An aromatic ring marks this site: a phenylalanine on one strand of the target, with valines nearby and charged residues around them. The target is pyrroloquinoline quinone biosynthesis protein PqqD from candidate division MSBL1, possibly just one domain of it, and the binder is an antibody Fv. All structures and binding effects here are model predictions, so experiments might show something different.

Target sequence: MELSKHAKVRMEKFGAVIFDTLKEDVFTTNEQGAEIVQLLQNGKSQREIIEELTNRYDENHDDIASDVNNFLDELAEKEILVGVE

Starting antibody: VH: EVQLQESGPSLVKPSQTLSLTCSVTGDTKTNVMRSWIRKFPGNKLEYMGYIIPDGITSYHPSLKSRISITRDTSKNQYYLQLNSVTTEDTATYYCARTIMEYWGQGTSVTVSS VL: DIVLTQSPATLSVTPGDSVSLSCRASQSVSDFLHWYQQKSHESPRLLIKYADELESGIPSRFSGSGSGTDFTLSINSVETEDFGMYFCQQSYTAPSTFGGGTKLEIK

Predicted complex (target, then binder):
Amino acid sequence: MELSKHAKVRMEKFGAVIFDTLKEDVFTTNEQGAEIVQLLQNGKSQREIIEELTNRYDENHDDIASDVNNFLDELAEKEILVGVE
Amino acid sequence: EVQLQESGPSLVKPSQTLSLTCSVTGDTKTNVMRSWIRKFPGNKLEYMGYIIPDGITSYHPSLKSRISITRDTSKNQYYLQLNSVTTEDTATYYCARTIMEYWGQGTSVTVSS
Amino acid sequence: DIVLTQSPATLSVTPGDSVSLSCRASQSVSDFLHWYQQKSHESPRLLIKYADELESGIPSRFSGSGSGTDFTLSINSVETEDFGMYFCQQSYTAPSTFGGGTKLEIK
Repeated sequence: MELSKHAKVRMEKFGAVIFDTLKEDVFTTNEQGAEIVQLLQNGKSQREIIEELTNRYDENHDDIASDVNNFLDELAEKEILVGVE
Repeated sequence: EVQLQESGPSLVKPSQTLSLTCSVTGDTKTNVMRSWIRKFPGNKLEYMGYIIPDGITSYHPSLKSRISITRDTSKNQYYLQLNSVTTEDTATYYCARTIMEYWGQGTSVTVSS
Repeated sequence: DIVLTQSPATLSVTPGDSVSLSCRASQSVSDFLHWYQQKSHESPRLLIKYADELESGIPSRFSGSGSGTDFTLSINSVETEDFGMYFCQQSYTAPSTFGGGTKLEIK
């Protein structure tokens, strides 16, 4: 899975802005979503993202996994994330 | 056809508040960024800030204490307020959409006694 | 703030010439570099987005190249309507910034 070639990401203080250059739409996310997007830009898998965020934050693995999975599903619904199985 | 039009005073006195309106017609898209940019004498452009669909704003750090960008989505209007102006705020002010594929015509504002 | 340095400041050419305009960033902006044209008494017009993507409705004689810190706008066979100011803008790091411009004028 990877970001669409039409998705351009700009990091902001509040999180990130994702520009869809094909649909001319803007999608925004908070600081946690911005971290997930950065890991996607670095080629990380869903599993690697969950592991890295679990290690980074002293929080429950299943809660982090649920948040990551829900966010990735939202990105896939918006066609910002492609190659999802 | 998407059209943006700036309106407001052309002359403002120092220490007053500059208030401008961007009126948008022909644009039904709601998931867009609305920006304000200004061009100083001498052709220097400055990106002032933006507002996005969920109402979050982001401002140039040098303006953060005196700028406000707001909207009325029912009128498809976007507003710039710049407090405590000085002669250094004399510029042409533009509103724009998203990656600035659409710009308004610009409105010239002079700050002078 | 990221400084964008455009060169030359002025470029005098005859219609039919091909030209290249330079924009250099003080640090990498990836491909988040955009080019605008502004004629006297008009609003800026987006020409090239994301370094090399031609905006819809812009003539194919315009092209962009570059990544990171060094970017070029090329105009193949300048036409009389092309004279005016050209600006680059980075949108990679807040605050977004513009270059000082290049004036393209008739020789």

That phenylalanine is target Phe19. Numbering runs sequentially along each chain and follows no antibody scheme. Each mutant is made from the template, the best design so far, and compared with it.

## Heavy-chain T98N

Heavy-chain Thr98, in CDR-H3, rests against target Phe19 and Val26. What happens when T98N puts a more polar amide there?

Predicted binding hardly moves, and the template stays. Asn98 keeps Phe19 but leaves Val26. Light-chain Glu53 gains a salt bridge to target Lys8 while heavy-chain Lys29 loses one to target Asp25, so gains and losses may cancel.

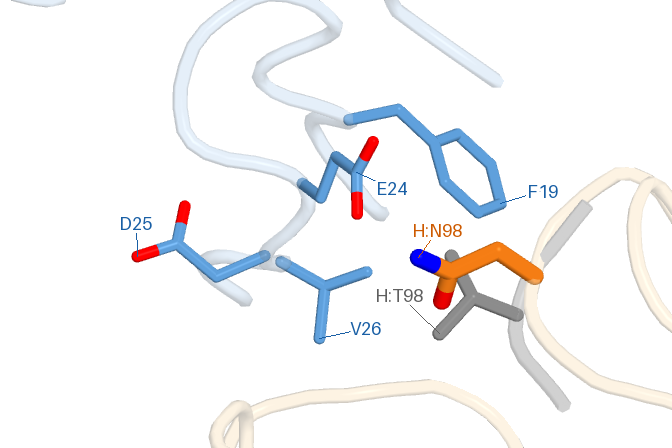
Heavy-chain T98N is shown with the old side chain in gray, the new one in orange, and target Phe19, Glu24, Asp25 and Val26 in blue. In every panel, a dashed line is a polar contact in that particular model; the text counts only contacts that most of the models share.

## Heavy-chain N31S

In CDR-H1, heavy-chain Asn31 touches target Asp25 and forms a backbone-to-backbone hydrogen bond with target Val26. Does shortening it with N31S matter?

The mutant is expected to bind about as well as the template and is set aside. Serine preserves both interactions, probably because a main-chain bond asks little of the side chain.

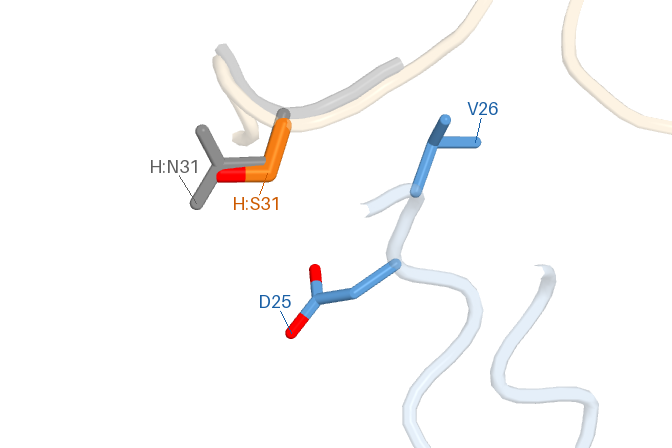
Heavy-chain N31S is drawn beside target Asp25 and Val26.

## Heavy-chain N31Q

N31Q lengthens the same heavy-chain residue by one carbon. Is extra reach of any use beside target Asp25 and Val26?

Predicted binding is again level, and Asn31 remains. Glutamine makes the same contacts, and a new backbone hydrogen bond from light-chain Ser91 to target Arg10 brings no evident benefit. Position 31 appears to tolerate polar side chains of different lengths.

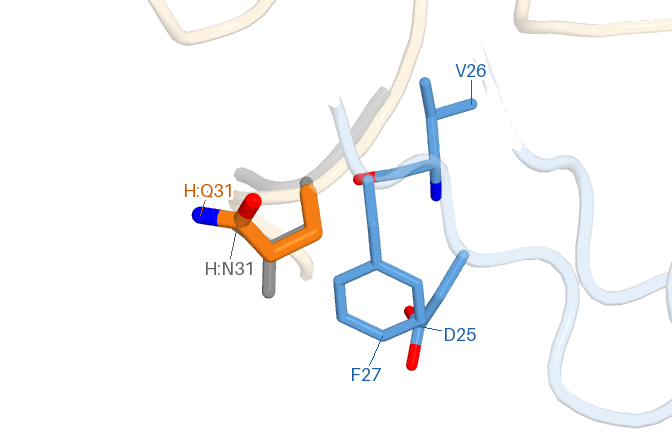
Heavy-chain N31Q appears with target Asp25, Val26 and Phe27.

## Heavy-chain I52L

Heavy-chain Ile52, in CDR-H2, lies against target Phe14 and Thr28. I52L keeps its size and hydrophobicity but moves the branch point outward. Can shape alone make a difference?

This mutant is predicted to bind more tightly and becomes the template. Leucine holds the same partners while its heavy-chain neighbors engage further: Tyr50 hydrogen-bonds to target Arg10, Pro53 meets Val26, and Asp54 settles against Thr28. Moving the branch away from the backbone may let the whole loop seat better.

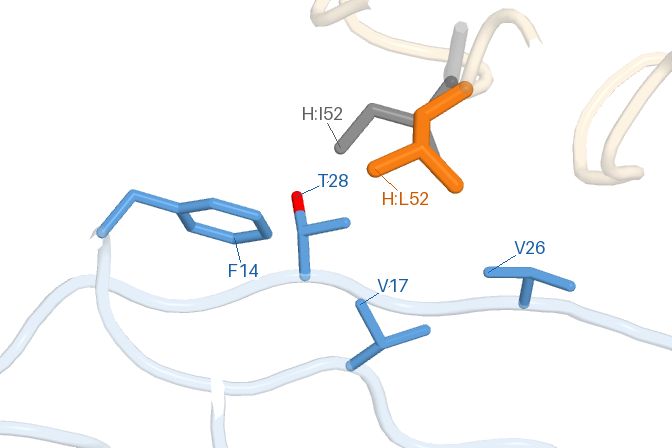
Heavy-chain I52L sits among target Phe14, Val17, Val26 and Thr28.

## Heavy-chain T98N with Leu52

In the new template, heavy-chain Thr98 only grazes target Val26. How does T98N fare in this setting?

It is expected to be a weaker binder, so threonine stays. Asn98 reaches target Phe19, but heavy-chain Lys29 and Asn31 lose their contacts with target Asp25, and the bond from heavy-chain Tyr50 to target Arg10 disappears. Those losses plausibly outweigh the added packing.

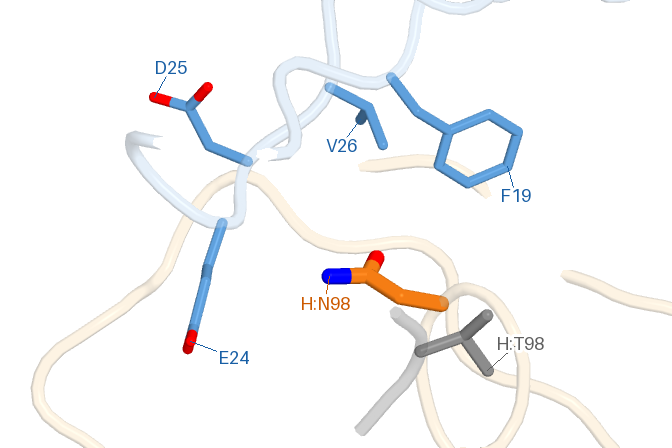
Heavy-chain T98N is shown near target Phe19, Glu24, Asp25 and Val26.

## Heavy-chain L52H

L52H replaces the heavy-chain leucine touching target Phe14 and Thr28 with an imidazole ring. How does a ring suit a spot beside phenylalanine?

The mutant is predicted to bind far more weakly and is discarded. No reliable bound arrangement emerges, so there are no new contacts to read. A flat, polar ring may fit poorly where both aliphatic side chains were accommodated.

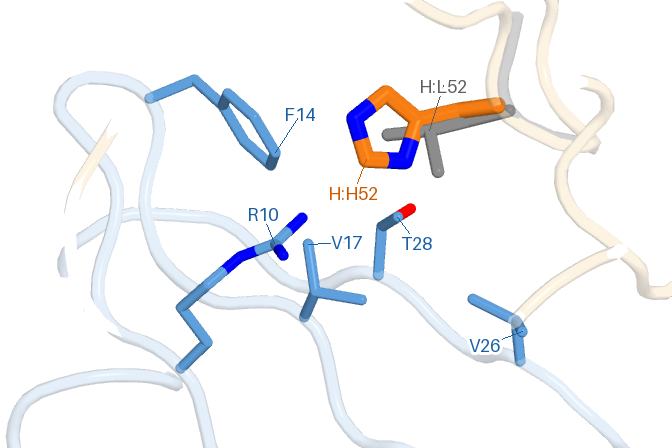
Heavy-chain L52H is drawn with target Arg10, Phe14, Val17, Val26 and Thr28.

## Heavy-chain P53G

Heavy-chain Pro53 leans on target Val26. What follows when P53G trades its rigid ring for the most flexible residue?

Weaker binding is predicted, and proline stays. Glycine makes no lasting contact with the target, heavy-chain Leu52 comes away from target Phe14 and Thr28, and heavy-chain Tyr50 loses its bond to target Arg10. Proline probably both supplies packing and holds its neighbors in place.

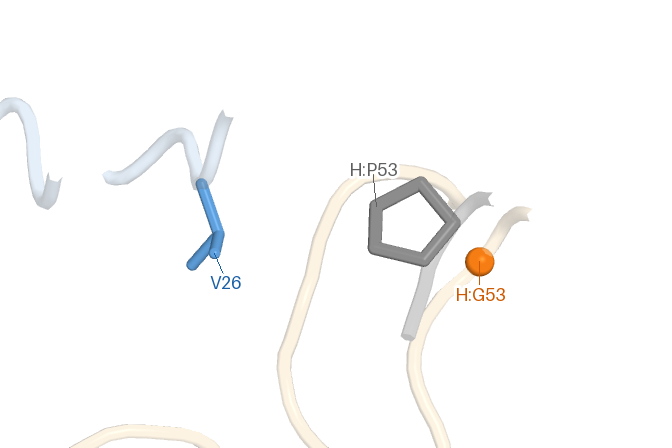
Heavy-chain P53G is shown opposite target Val26.

## Heavy-chain D54N

Heavy-chain Asp54 touches target Thr28 and hydrogen-bonds to it. D54N keeps the shape and removes the charge. Which does this spot prefer, acid or amide?

The amide is expected to give a stronger binder, and this mutant becomes the template. Asn54 retains both interactions with Thr28, although heavy-chain Tyr50 loses a hydrogen bond to target Glu12. The contacts do not explain the gain, but a neutral group may be cheaper to strip of water beside an uncharged partner.

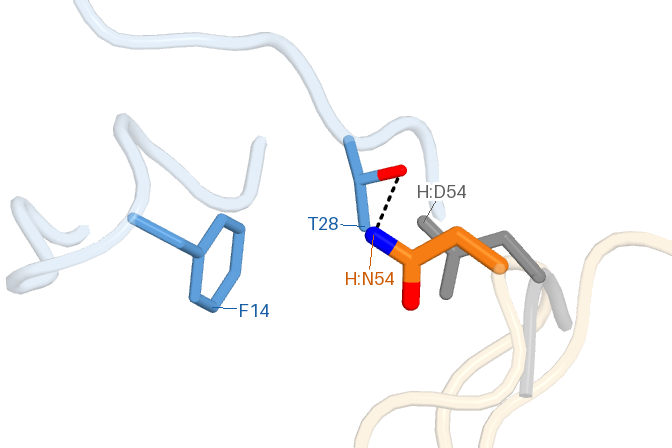
Heavy-chain D54N appears beside target Phe14 and Thr28.

## Heavy-chain P53G with Asn54

Heavy-chain Pro53 still contacts target Val26, now with asparagine next door. Does that alter the response to P53G?

This time the mutant is predicted to bind much more weakly, and it is dropped. Gly53 has no stable partner, heavy-chain Leu52 loses target Phe14, and heavy-chain Asn54 no longer rests against target Thr28. Heavy-chain Tyr50 switches from target Arg10 to Glu12. Disruption in both backgrounds supports the idea that proline organizes CDR-H2.

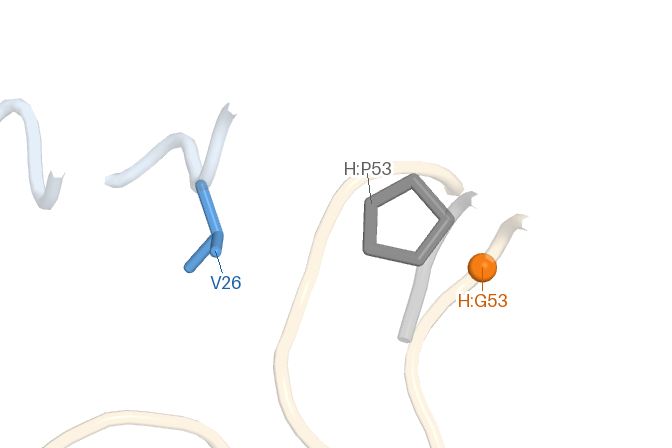
Heavy-chain P53G is drawn with target Val26.

## Light-chain K49E

Light-chain Lys49, a framework residue, hydrogen-bonds to the backbone of target Thr21. What does reversing its charge with K49E do?

The result is expected to be a weaker binder, so lysine is retained. Glu49 touches Thr21 without the hydrogen bond, and light-chain Phe32 loses target Arg10 and Phe19. A carboxylate cannot donate to a backbone carbonyl as lysine can, and nearby target Glu24 may repel it.

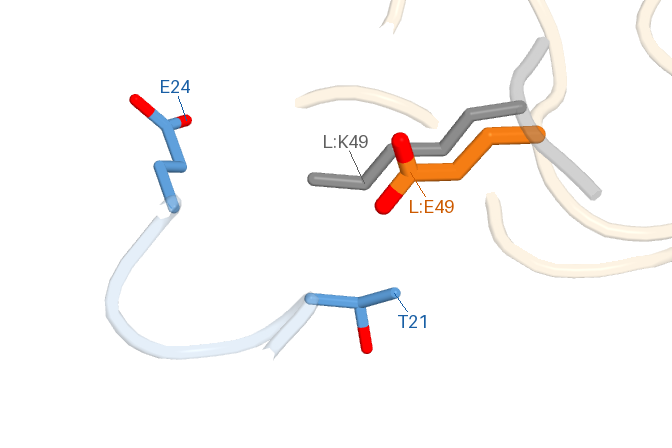
Light-chain K49E is shown with target Thr21 and Glu24.

## Light-chain P95S

Light-chain Pro95, in CDR-L3, has no persistent contact with the target. Can P95S affect binding from there?

The mutant is predicted to bind more tightly and takes over as the template. Ser95 also stays clear of the target, and light-chain Phe32 actually loses contact with target Arg10 and Phe19. The contacts leave this gain unexplained, though a change in loop shape is possible.

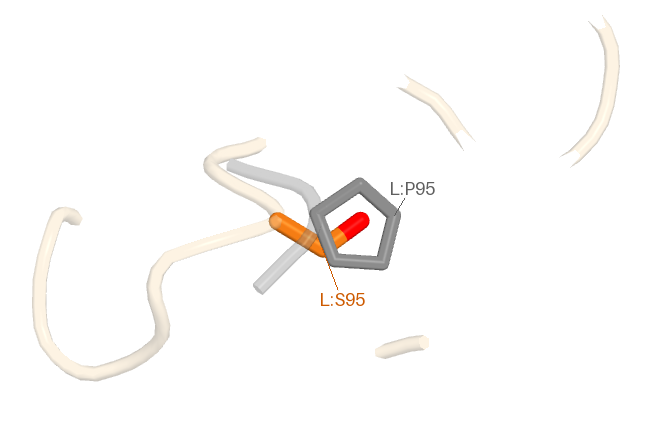
Light-chain P95S is shown with no target residue close enough to draw.

## Heavy-chain R97D

Heavy-chain Arg97, in CDR-H3, forms a salt bridge with target Glu24. How does the interface respond when R97D makes it an acid?

Predicted binding weakens, and the template is unchanged. Asp97 puts a negative charge beside Glu24, while heavy-chain Glu101 loses its packing against that residue. Repulsion is a likely cause, although this mutation alone cannot separate it from the loss of the salt bridge.

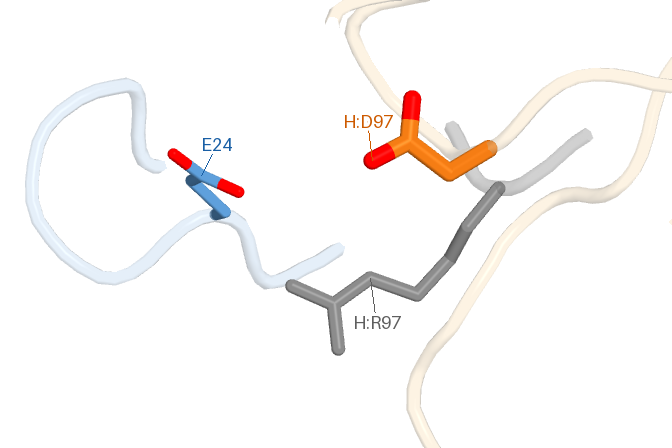
Heavy-chain R97D faces target Glu24.

## Heavy-chain T98N with light-chain Ser95

In the current template, heavy-chain Thr98 contacts both target Phe19 and Val26. What does T98N do here?

No real change in binding is predicted, and threonine stays. Asn98 keeps Val26 and hydrogen-bonds to the backbone of target Glu24. Heavy-chain Tyr102 also bonds to Glu24, but the salt bridge from heavy-chain Arg97 is lost. Across these backgrounds, asparagine seems to trade contacts without a net gain.

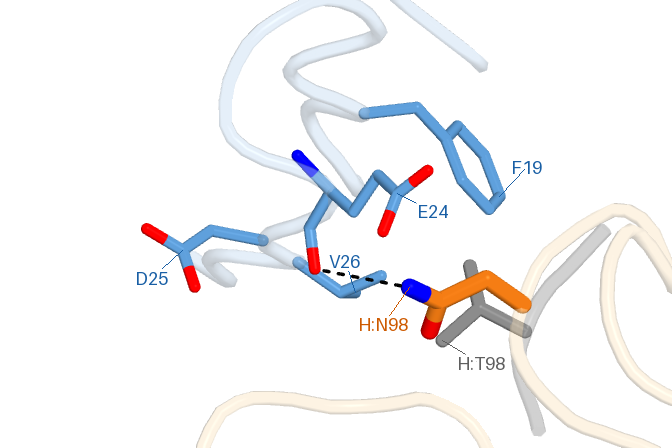
Heavy-chain T98N lies near target Phe19, Glu24, Asp25 and Val26.

## Heavy-chain R97S

R97S replaces heavy-chain Arg97, the salt-bridge partner of target Glu24, with a small neutral residue. How much is that bridge worth?

Apparently little, since the mutant is expected to bind about as well as the template, which is kept. Ser97 makes no consistent target contact, but heavy-chain Thr98 and Ile99 move against Glu24 and may compensate. This suggests that aspartate suffered more from its negative charge than from the missing bridge.

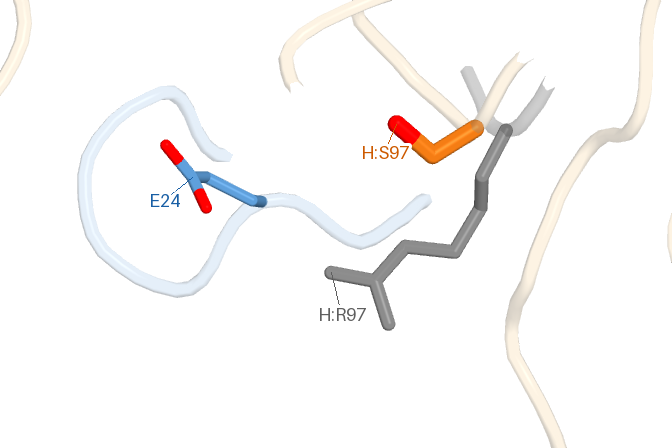
Heavy-chain R97S is drawn beside target Glu24.

## Heavy-chain E101S

Heavy-chain Glu101, in CDR-H3, touches target Glu24, bringing two acids together. What comes of neutralizing it with E101S?

Predicted binding is essentially unchanged, so the mutation is not carried forward. Ser101 hydrogen-bonds to Glu24, and heavy-chain Ile99 meets target Phe19. The contacts look more favorable and do not explain the flat result, though heavy-chain Arg97 may already offset the repulsion.

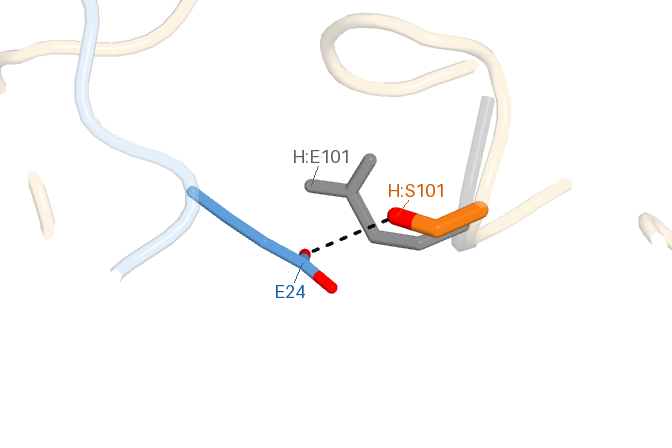
Heavy-chain E101S appears with target Glu24.

## Light-chain Y50E

In CDR-L2, light-chain Tyr50 lies against target Lys8 and Thr21. How does Y50E, an acid near that lysine, compare with the ring?

The two are expected to bind similarly, and tyrosine remains. Glu50 touches the same residues without forming a salt bridge. Elsewhere, heavy-chain Thr98 and Ile99 gain packing against target Glu24 while heavy-chain Arg97 loses its bridge. The ring itself seems dispensable.

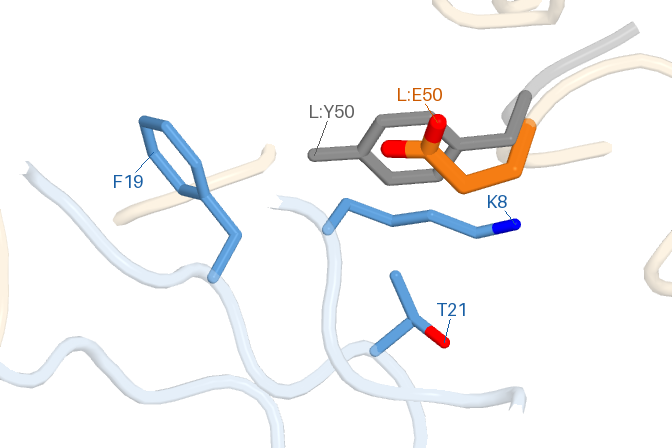
Light-chain Y50E is shown with target Lys8, Phe19 and Thr21.

## Heavy-chain M100G

Heavy-chain Met100 lies in CDR-H3 without any regular target contact. What happens when M100G removes its side chain?

This mutant is expected to be a stronger binder and becomes the template. Gly100 does not engage the target either, but light-chain Phe32 regains contact with target Phe19. Less bulk or a freer backbone may let the surrounding loops settle closer.

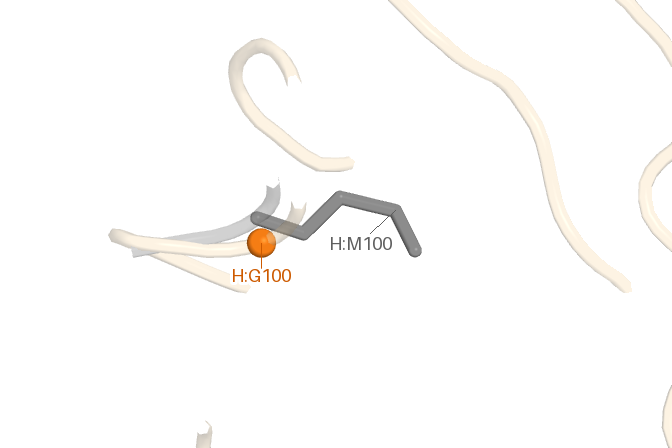
Heavy-chain M100G is shown with no target residue within drawing range.

## What the predictions favor

The best design carries heavy-chain I52L, D54N and M100G together with light-chain P95S. It is predicted to bind far more tightly than the starting antibody, and its interface is modelled with confidence.

Best design: VH: EVQLQESGPSLVKPSQTLSLTCSVTGDTKTNVMRSWIRKFPGNKLEYMGYILPNGITSYHPSLKSRISITRDTSKNQYYLQLNSVTTEDTATYYCARTIGEYWGQGTSVTVSS VL: DIVLTQSPATLSVTPGDSVSLSCRASQSVSDFLHWYQQKSHESPRLLIKYADELESGIPSRFSGSGSGTDFTLSINSVETEDFGMYFCQQSYTASSTFGGGTKLEIK

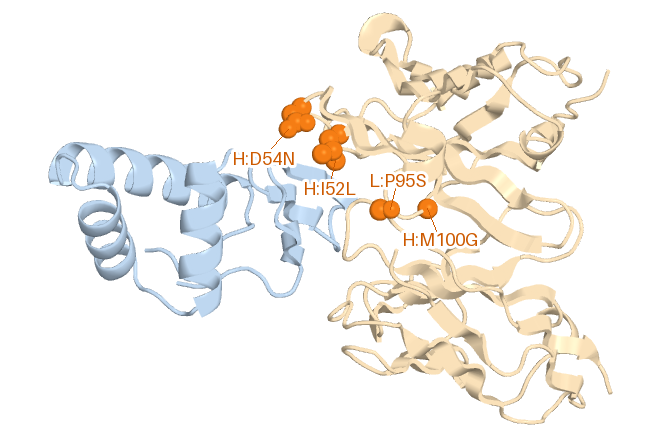
The whole complex shows the target in pale blue, the binder in pale orange, and side chains that differ from the start as orange spheres.

The predictions favor a well-shaped CDR-H2 over target Phe14, Val17, Val26 and Thr28. On the heavy chain, that means aliphatic leucine at 52, rigid proline at 53, and a neutral amide at 54 to hydrogen-bond with Thr28. Histidine at 52 and glycine at 53 are the clearest things to avoid.

Target Phe19 is covered by heavy-chain Thr98 and light-chain Phe32, and asparagine at 98 offers no predicted advantage. Heavy-chain position 31 bonds to target Val26 through its backbone and accepts several polar side chains.

Around target Thr21 and Glu24, the predictions favor lysine at light-chain 49 as a hydrogen-bond donor and disfavor new acids there or at heavy-chain 97. Charge is not decisive everywhere, since serine is tolerated at heavy-chain 97 or 101, as is glutamate at light-chain 50. Just outside the contact surface, the predictions favor small residues that may let the loops adjust: glycine at heavy-chain 100 and serine at light-chain 95.